Residue swaps in a nanobody against a bacterial SnoaL-like protein

The starting design is a 118-residue nanobody modelled against a bacterial SnoaL-like domain-containing protein. None of the binders described here has been made or assayed, and both structures and outcomes are computed.

Target sequence: MSDSISTFFDAWQIEDANDRLDQITRAVTVGILYDDPRTPNTVTGIDALSHYVGMFSANAPGWSAKVVSKDTIGNVTRANIAFSGLDPDGVEKTQIGQYFVEKEGDLISRMVGFVGTGEQ

Starting nanobody: EVQLVESGGRLVRTGGSLRLSCAASGSTASKYIIGWFRQAPGKEREVVALITGSGSRTWHADFVKGRFTISRDNAKNTVYLQMNSLKPEDTAVYYCAAEFPYSEDAYWGQGTQVTVSS

Predicted complex (target, then binder):
Amino acid sequence: MSDSISTFFDAWQIEDANDRLDQITRAVTVGILYDDPRTPNTVTGIDALSHYVGMFSANAPGWSAKVVSKDTIGNVTRANIAFSGLDPDGVEKTQIGQYFVEKEGDLISRMVGFVGTGEQ
Amino acid sequence: EVQLVESGGRLVRTGGSLRLSCAASGSTASKYIIGWFRQAPGKEREVVALITGSGSRTWHADFVKGRFTISRDNAKNTVYLQMNSLKPEDTAVYYCAAEFPYSEDAYWGQGTQVTVSS
Repeated sequence: MSDSISTFFDAWQIEDANDRLDQITRAVTVGILYDDPRTPNTVTGIDALSHYVGMFSANAPGWSAKVVSKDTIGNVTRANIAFSGLDPDGVEKTQIGQYFVEKEGDLISRMVGFVGTGEQ
Repeated sequence: EVQLVESGGRLVRTGGSLRLSCAASGSTASKYIIGWFRQAPGKEREVVALITGSGSRTWHADFVKGRFTISRDNAKNTVYLQMNSLKPEDTAVYYCAAEFPYSEDAYWGQGTQVTVSS
């Protein structure tokens, strides 16, 4: 079994809505709280999160997300994620996202994502 | 490149309806998520609704759910926001924007003013 962070990001490449929901359900708590720069409001709960991820996976077929590195201090894990695929012009791209993750047991209970590593 | 031009904003009475249009151009425009956003004076810009490039999925903010509907006509490269049951608090400049997942770049229109009178 991969850890919950890898399990969650594997869902970003899943196009089938039921399979994606199943994958996310294995990674996060029922009350998951999720934010990233594109979320309109905090995404709460598994169904809402699966719908959110599905908007982006459906709009970026062939893209994947891979955990590149993780560091844990206390109850917070900083994970760097590489999102890779073809952009609308057909050019290969990789975008790094940095996520801060809290867990309840083995499952993600809160996740906040940022674009890049903060060096701007 | 994607270019966006909004139209349709005007003065309407409370309870009225209005349809905004976002004309998108560029050979890849249909590959972008298009969103409607709004900004009232002195307030932060907020997302109103989103639609995928194909039109297969939509999302609407809770404060407009049941009143506003986003839709897309890819033959015309146009995204619409149908606004019903308008309230004075819907008064804002409405913008459309095009985004691709995992890209930092977004393309914005110039905005169109919607004013809802009591």

Residues are numbered sequentially along each chain, not by an antibody scheme. All three binding loops meet the target. In CDR1, Thr28, Lys31 and Tyr32 gather around target Pro88, while Ile33 rests on target Phe56 and Asn59. CDR2 lies along the helix bearing target Met55. In CDR3, Glu99 forms a salt bridge with target Arg38, and Phe100, Pro101 and Tyr102 cover a patch that includes target Trp12, Phe56, Ala60, Trp63 and Phe83.

Variant 1. The CDR3 swaps E99F/Y102F raise computed binding over the start. Binder Phe99 trades the salt bridge for packing against target Arg38 and Phe56. Binder Phe102, lacking the hydroxyl, leaves target Gln95 but stays on Trp12, Ala60, Trp63 and Phe83. Less polar rings plausibly suit this aromatic surface, though neither swap can be credited alone. Both enter the running best.

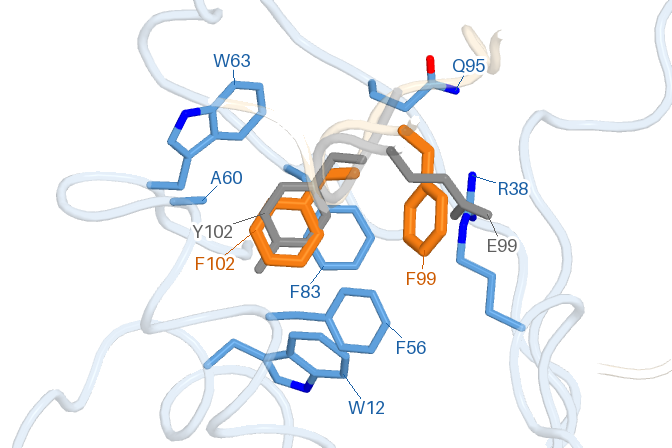
E99F/Y102F, with old side chains in gray, new ones in orange and target residues, including Trp12, Arg38, Phe56 and Trp63, in blue. These views use one predicted model apiece and draw its polar contacts as dashes; the description keeps to bonds found in a majority of the models.

Variant 2. With T28K/E104L, computed binding is about level, and the running best stands. In CDR1, Lys28 touches target Pro88 as threonine does. In CDR3, Leu104 retains target Val115 but gives up the hydrogen bonds that Glu104 makes to target Gln95 in the running best, suggesting that they contribute little.

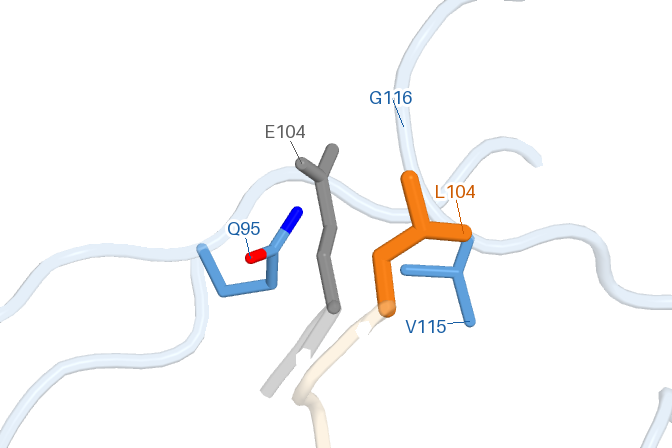
E104L beside target Gln95, Val115 and Gly116.

Variant 3. T28V/F100G gives a far poorer predicted binder and is dropped. In the running best, Thr28 touches target Pro88, and the Phe100 ring lies against target Ala60, Trp63, Asp87 and Pro88. The variant cannot be placed reliably on the target. Losing that ring and loosening CDR3 is a likely cause, although the swaps are not separated.

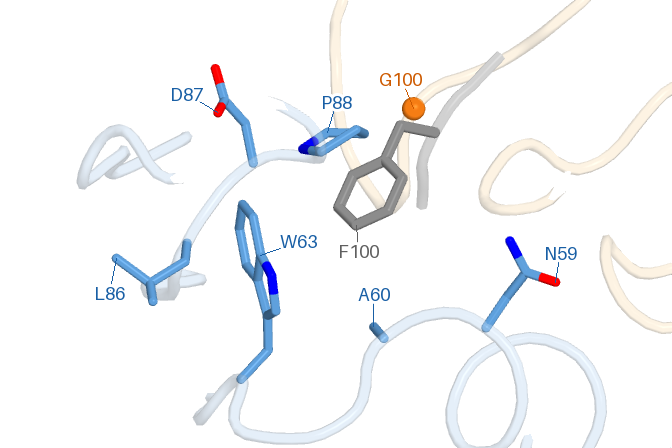
F100G with target Ala60, Trp63, Asp87 and Pro88.

Variant 4. Computed binding goes down with L50I/F100Y, and neither swap is kept. Ile50 in CDR2 still meets target Met55. Binder Tyr100 preserves the ring's contacts and adds a hydrogen bond to the backbone of target Asn59, while binder Trp59 gains target Tyr52. These contacts do not explain the decline.

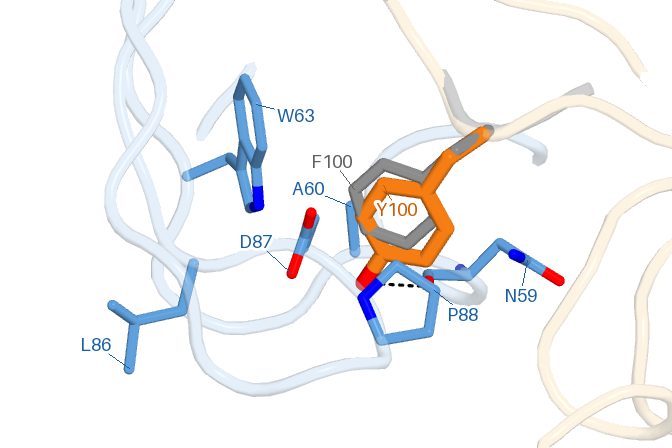
F100Y near target Asn59, Ala60, Trp63 and Pro88.

Variant 5. E104Q leaves computed binding essentially unchanged and is not adopted. Binder Gln104 stays against target Val115 without the hydrogen bonds to Gln95, and binder Trp59 again reaches target Tyr52. The negative charge at this CDR3 position appears dispensable.

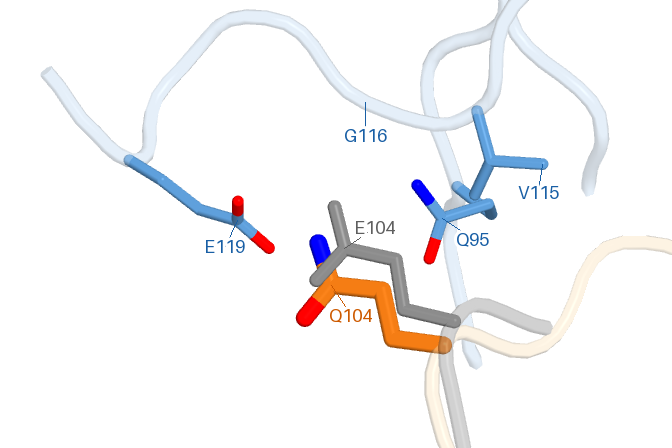
E104Q with target Gln95, Val115, Gly116 and Glu119.

Variant 6. A nanobody carrying Y32T/E104S is less likely to bind, by the model, and is set aside. Binder Thr32 loses the tyrosine's packing on target Pro88 and only grazes Asn59. Binder Ser104 keeps a backbone hydrogen bond to target Gln95 but no longer reaches Val115. Either loss of packing could be responsible.

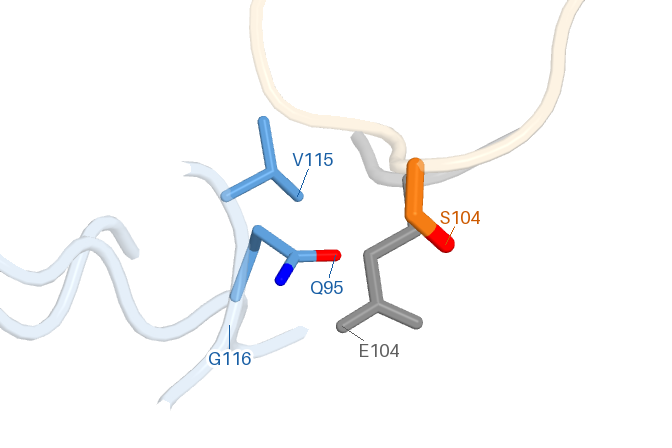
E104S next to target Gln95, Val115 and Gly116.

Variant 7. Y32V/F100N sends computed binding sharply down, so the running best is retained. The swaps remove both aromatic rings beside target Pro88, one of which also covers target Ala60 and Trp63. A small polar asparagine is probably a poor match for that surface, but the modelled complex is too uncertain to show the new contacts.

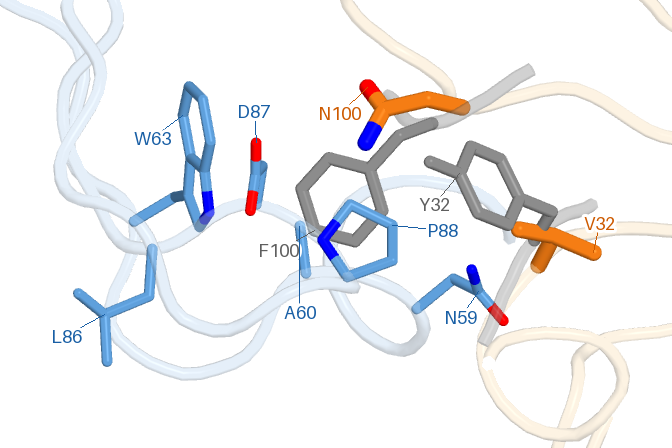
Y32V/F100N with target Asn59, Ala60, Trp63 and Pro88.

Variant 8. The pair G53N/F100V makes a poorer predicted binder and is discarded. Asn53 in CDR2 keeps the backbone hydrogen bond to target Asn59 and adds packing there, while binder Val100 falls short of target Ala60. Binder Lys31 loses its hydrogen bonds to target Asn59 and Pro88, and a new one from binder Thr28 to target Asp89 apparently fails to compensate.

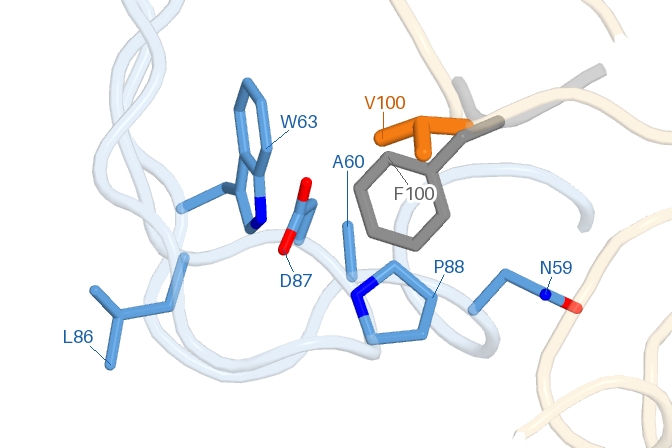
F100V alongside target Ala60, Trp63, Asp87 and Pro88.

Variant 9. After E104D, the nanobody is about as likely to bind as before, by the model, and glutamate stays. The shorter Asp104 contacts target Val115 without bonding to target Gln95, further evidence that those bonds matter little.

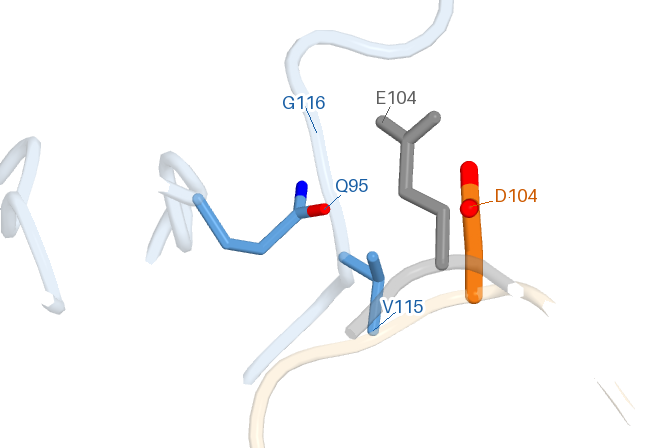
E104D near target Gln95, Val115 and Gly116.

Variant 10. The CDR1 swap I33N lowers computed binding and is rejected. Binder Ile33 sits against target Phe56 and Asn59, whereas the asparagine variant yields no dependable binding geometry. Since the side chains are similar in size, the position probably needs a nonpolar surface facing the target's ring.

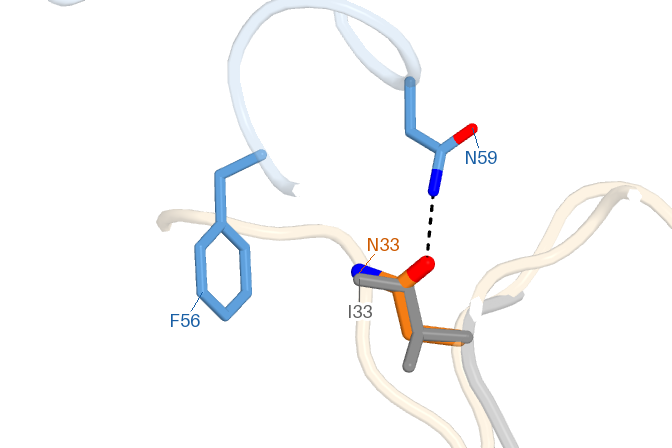
I33N with target Phe56 and Asn59.

Variant 11. T58F/F100W makes little difference to computed binding and is not carried forward. Thr58 in CDR2 only brushes target His51 and Met55 in the running best, and Phe58 finds no lasting partner. Binder Trp100 keeps the phenylalanine's contacts and extends to target Asn59, so a larger ring seems tolerated, with no net benefit in this pairing.

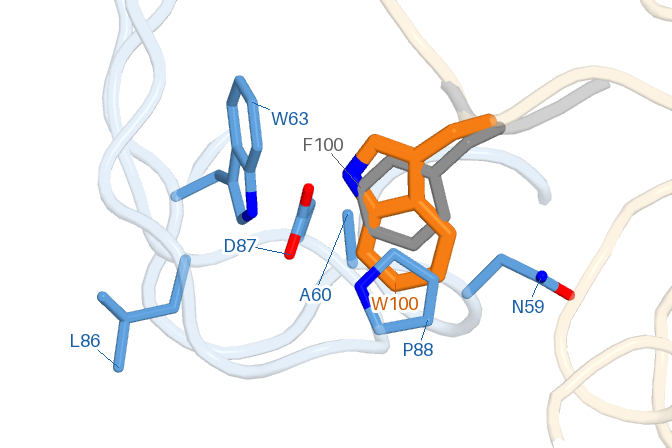
F100W beside target Asn59, Ala60, Trp63 and Pro88.

Variant 12. L50Y, in CDR2, yields a better predicted binder and becomes the running best. Leucine touches only target Met55. Tyrosine keeps that contact, packs against target Arg38 and hydrogen-bonds to its backbone, while binder Trp59 gains target Tyr52. The longer side chain, with its polar tip, appears to bridge the target's helix and the neighbouring loop.

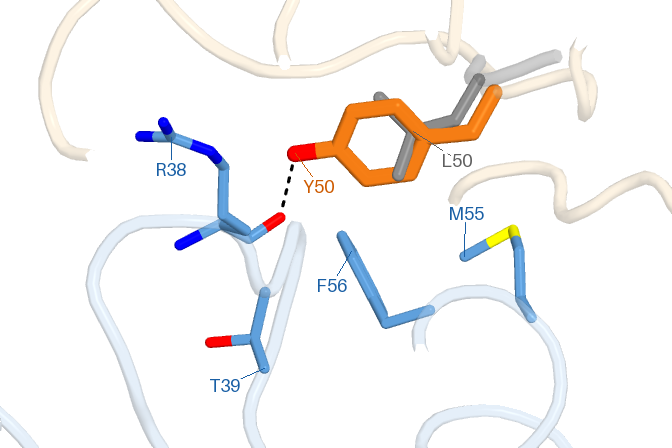
L50Y with target Arg38, Thr39, Met55 and Phe56.

Variant 13. Computed binding goes up with A106D, which joins the running best. Ala106 in CDR3 has no consistent contact, but aspartate forms a salt bridge with target Arg38. This plausibly restores the charge pairing given up at binder position 99 while leaving the ring there in place. Binder Arg57 also picks up contact with target Met55.

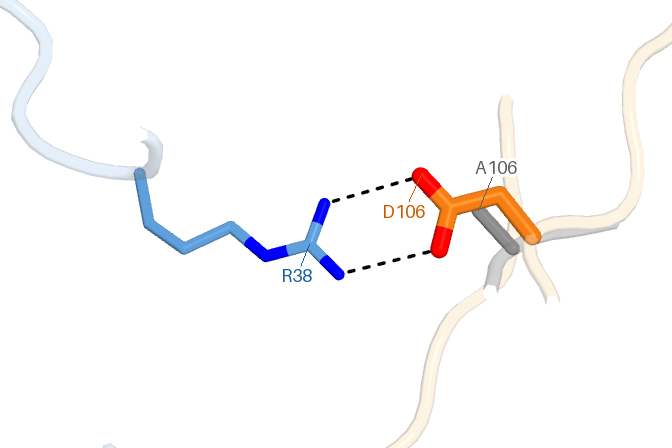
A106D and target Arg38.

Variant 14. By the model, F100T makes the nanobody less likely to bind, and phenylalanine stays. Binder Thr100 holds on to target Pro88 but loses Ala60, Trp63 and Asp87. This swap isolates the position and supports the idea that its side chain must be large enough to span these target residues.

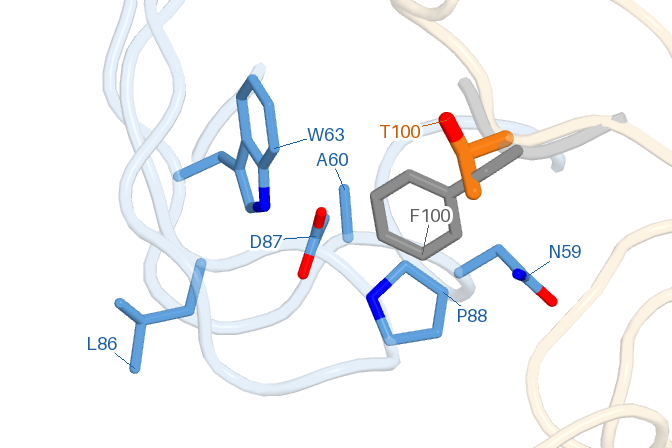
F100T near target Ala60, Trp63, Asp87 and Pro88.

Variant 15. With F99V/P101G in CDR3, computed binding falls, and the running best is unchanged. Binder Val99 keeps target Arg38 but loses Phe56. Binder Gly101 exchanges proline's packing on target Phe56, Asn59 and Ala60 for a backbone hydrogen bond to Arg38. New backbone bonds elsewhere, to target Asn41 and Gln95, seem insufficient to replace the nonpolar contact.

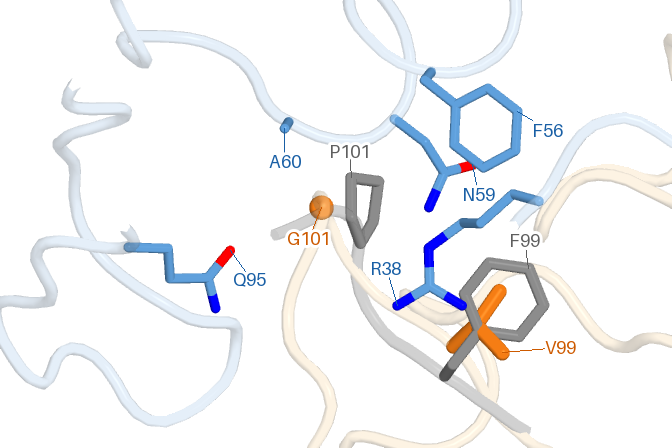
F99V/P101G with target Arg38, Phe56, Asn59 and Ala60.

Variant 16. R57N/P101M is more likely to bind, by the model, and both swaps pass into the running best. In CDR2, Asn57 gives up packing on target Gly54 and Met55 and only skims Ala58, but the swap removes a positive charge near target Arg20. Binder Met101 retains target Phe56 and Ala60, reaches Trp12, Trp63 and Phe83, and bonds through its backbone to Arg38. Reduced repulsion and fuller packing may both contribute.

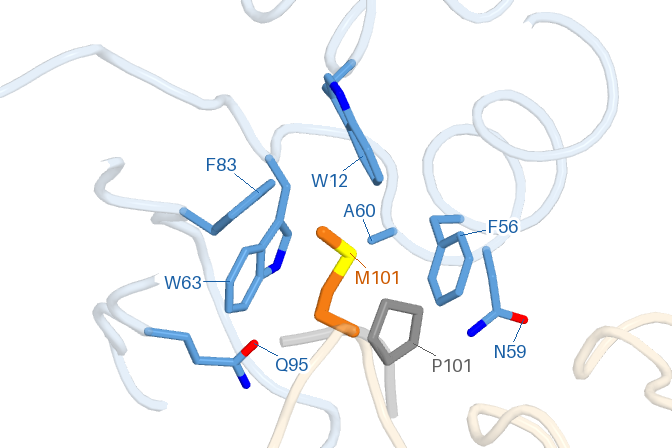
P101M among target Trp12, Phe56, Ala60, Trp63 and Phe83.

Variant 17. M101G brings a large drop in computed binding, so methionine is kept. Binder Gly101 preserves the backbone hydrogen bond to target Arg38 but loses all the packing on the aromatic patch, and binder Phe102 loses target Asp36 and Arg38. The methionine side chain therefore appears central to this interface.

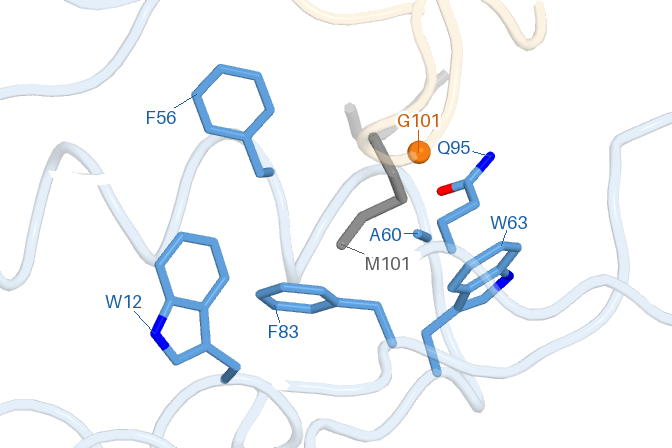
M101G with target Trp12, Phe56, Ala60, Trp63 and Phe83.

The best design overall is variant 16, which carries L50Y/R57N/E99F/P101M/Y102F/A106D. It is a far better predicted binder than the start, and its interface is modelled with confidence.

Final nanobody: EVQLVESGGRLVRTGGSLRLSCAASGSTASKYIIGWFRQAPGKEREVVAYITGSGSNTWHADFVKGRFTISRDNAKNTVYLQMNSLKPEDTAVYYCAAFFMFSEDDYWGQGTQVTVSS

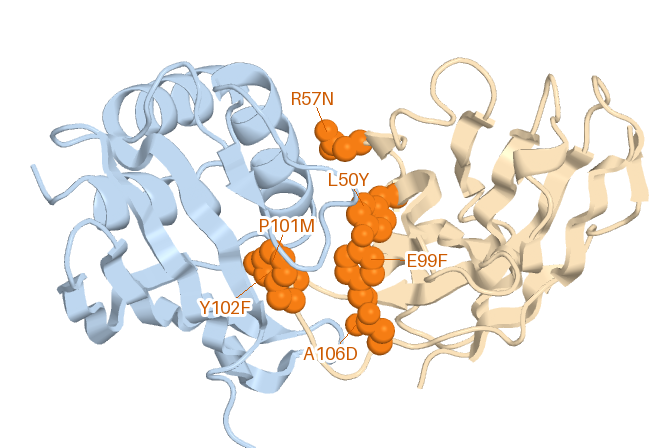
The whole final complex, with the target in pale blue, the binder in pale orange and side chains that differ from the start as orange spheres.

Against this target, the predictions favor a bulky, nonpolar CDR3. Binder Met101 and Phe102 cover the patch around target Trp12, Phe56 and Phe83, with binder Phe99 alongside. Binder position 100 does best with a large ring, phenylalanine or possibly tryptophan, reaching from target Trp63 to Pro88. Target Arg38 is the other focus, engaged by packing from binder Phe99, a hydrogen bond from Tyr50 and a negative charge at position 106. In CDR1, the predictions support a nonpolar Ile33 and, less certainly, an aromatic residue at 32. A neutral residue at binder position 57 may help near target Arg20, while position 104 accepts varied side chains that still touch target Val115.

The changes to avoid, by the model, are small side chains at binder position 100, glycine at 101 and a polar residue such as asparagine at 33. Added hydrogen bonds do not rescue computed binding in the variants that give up nonpolar packing in CDR3.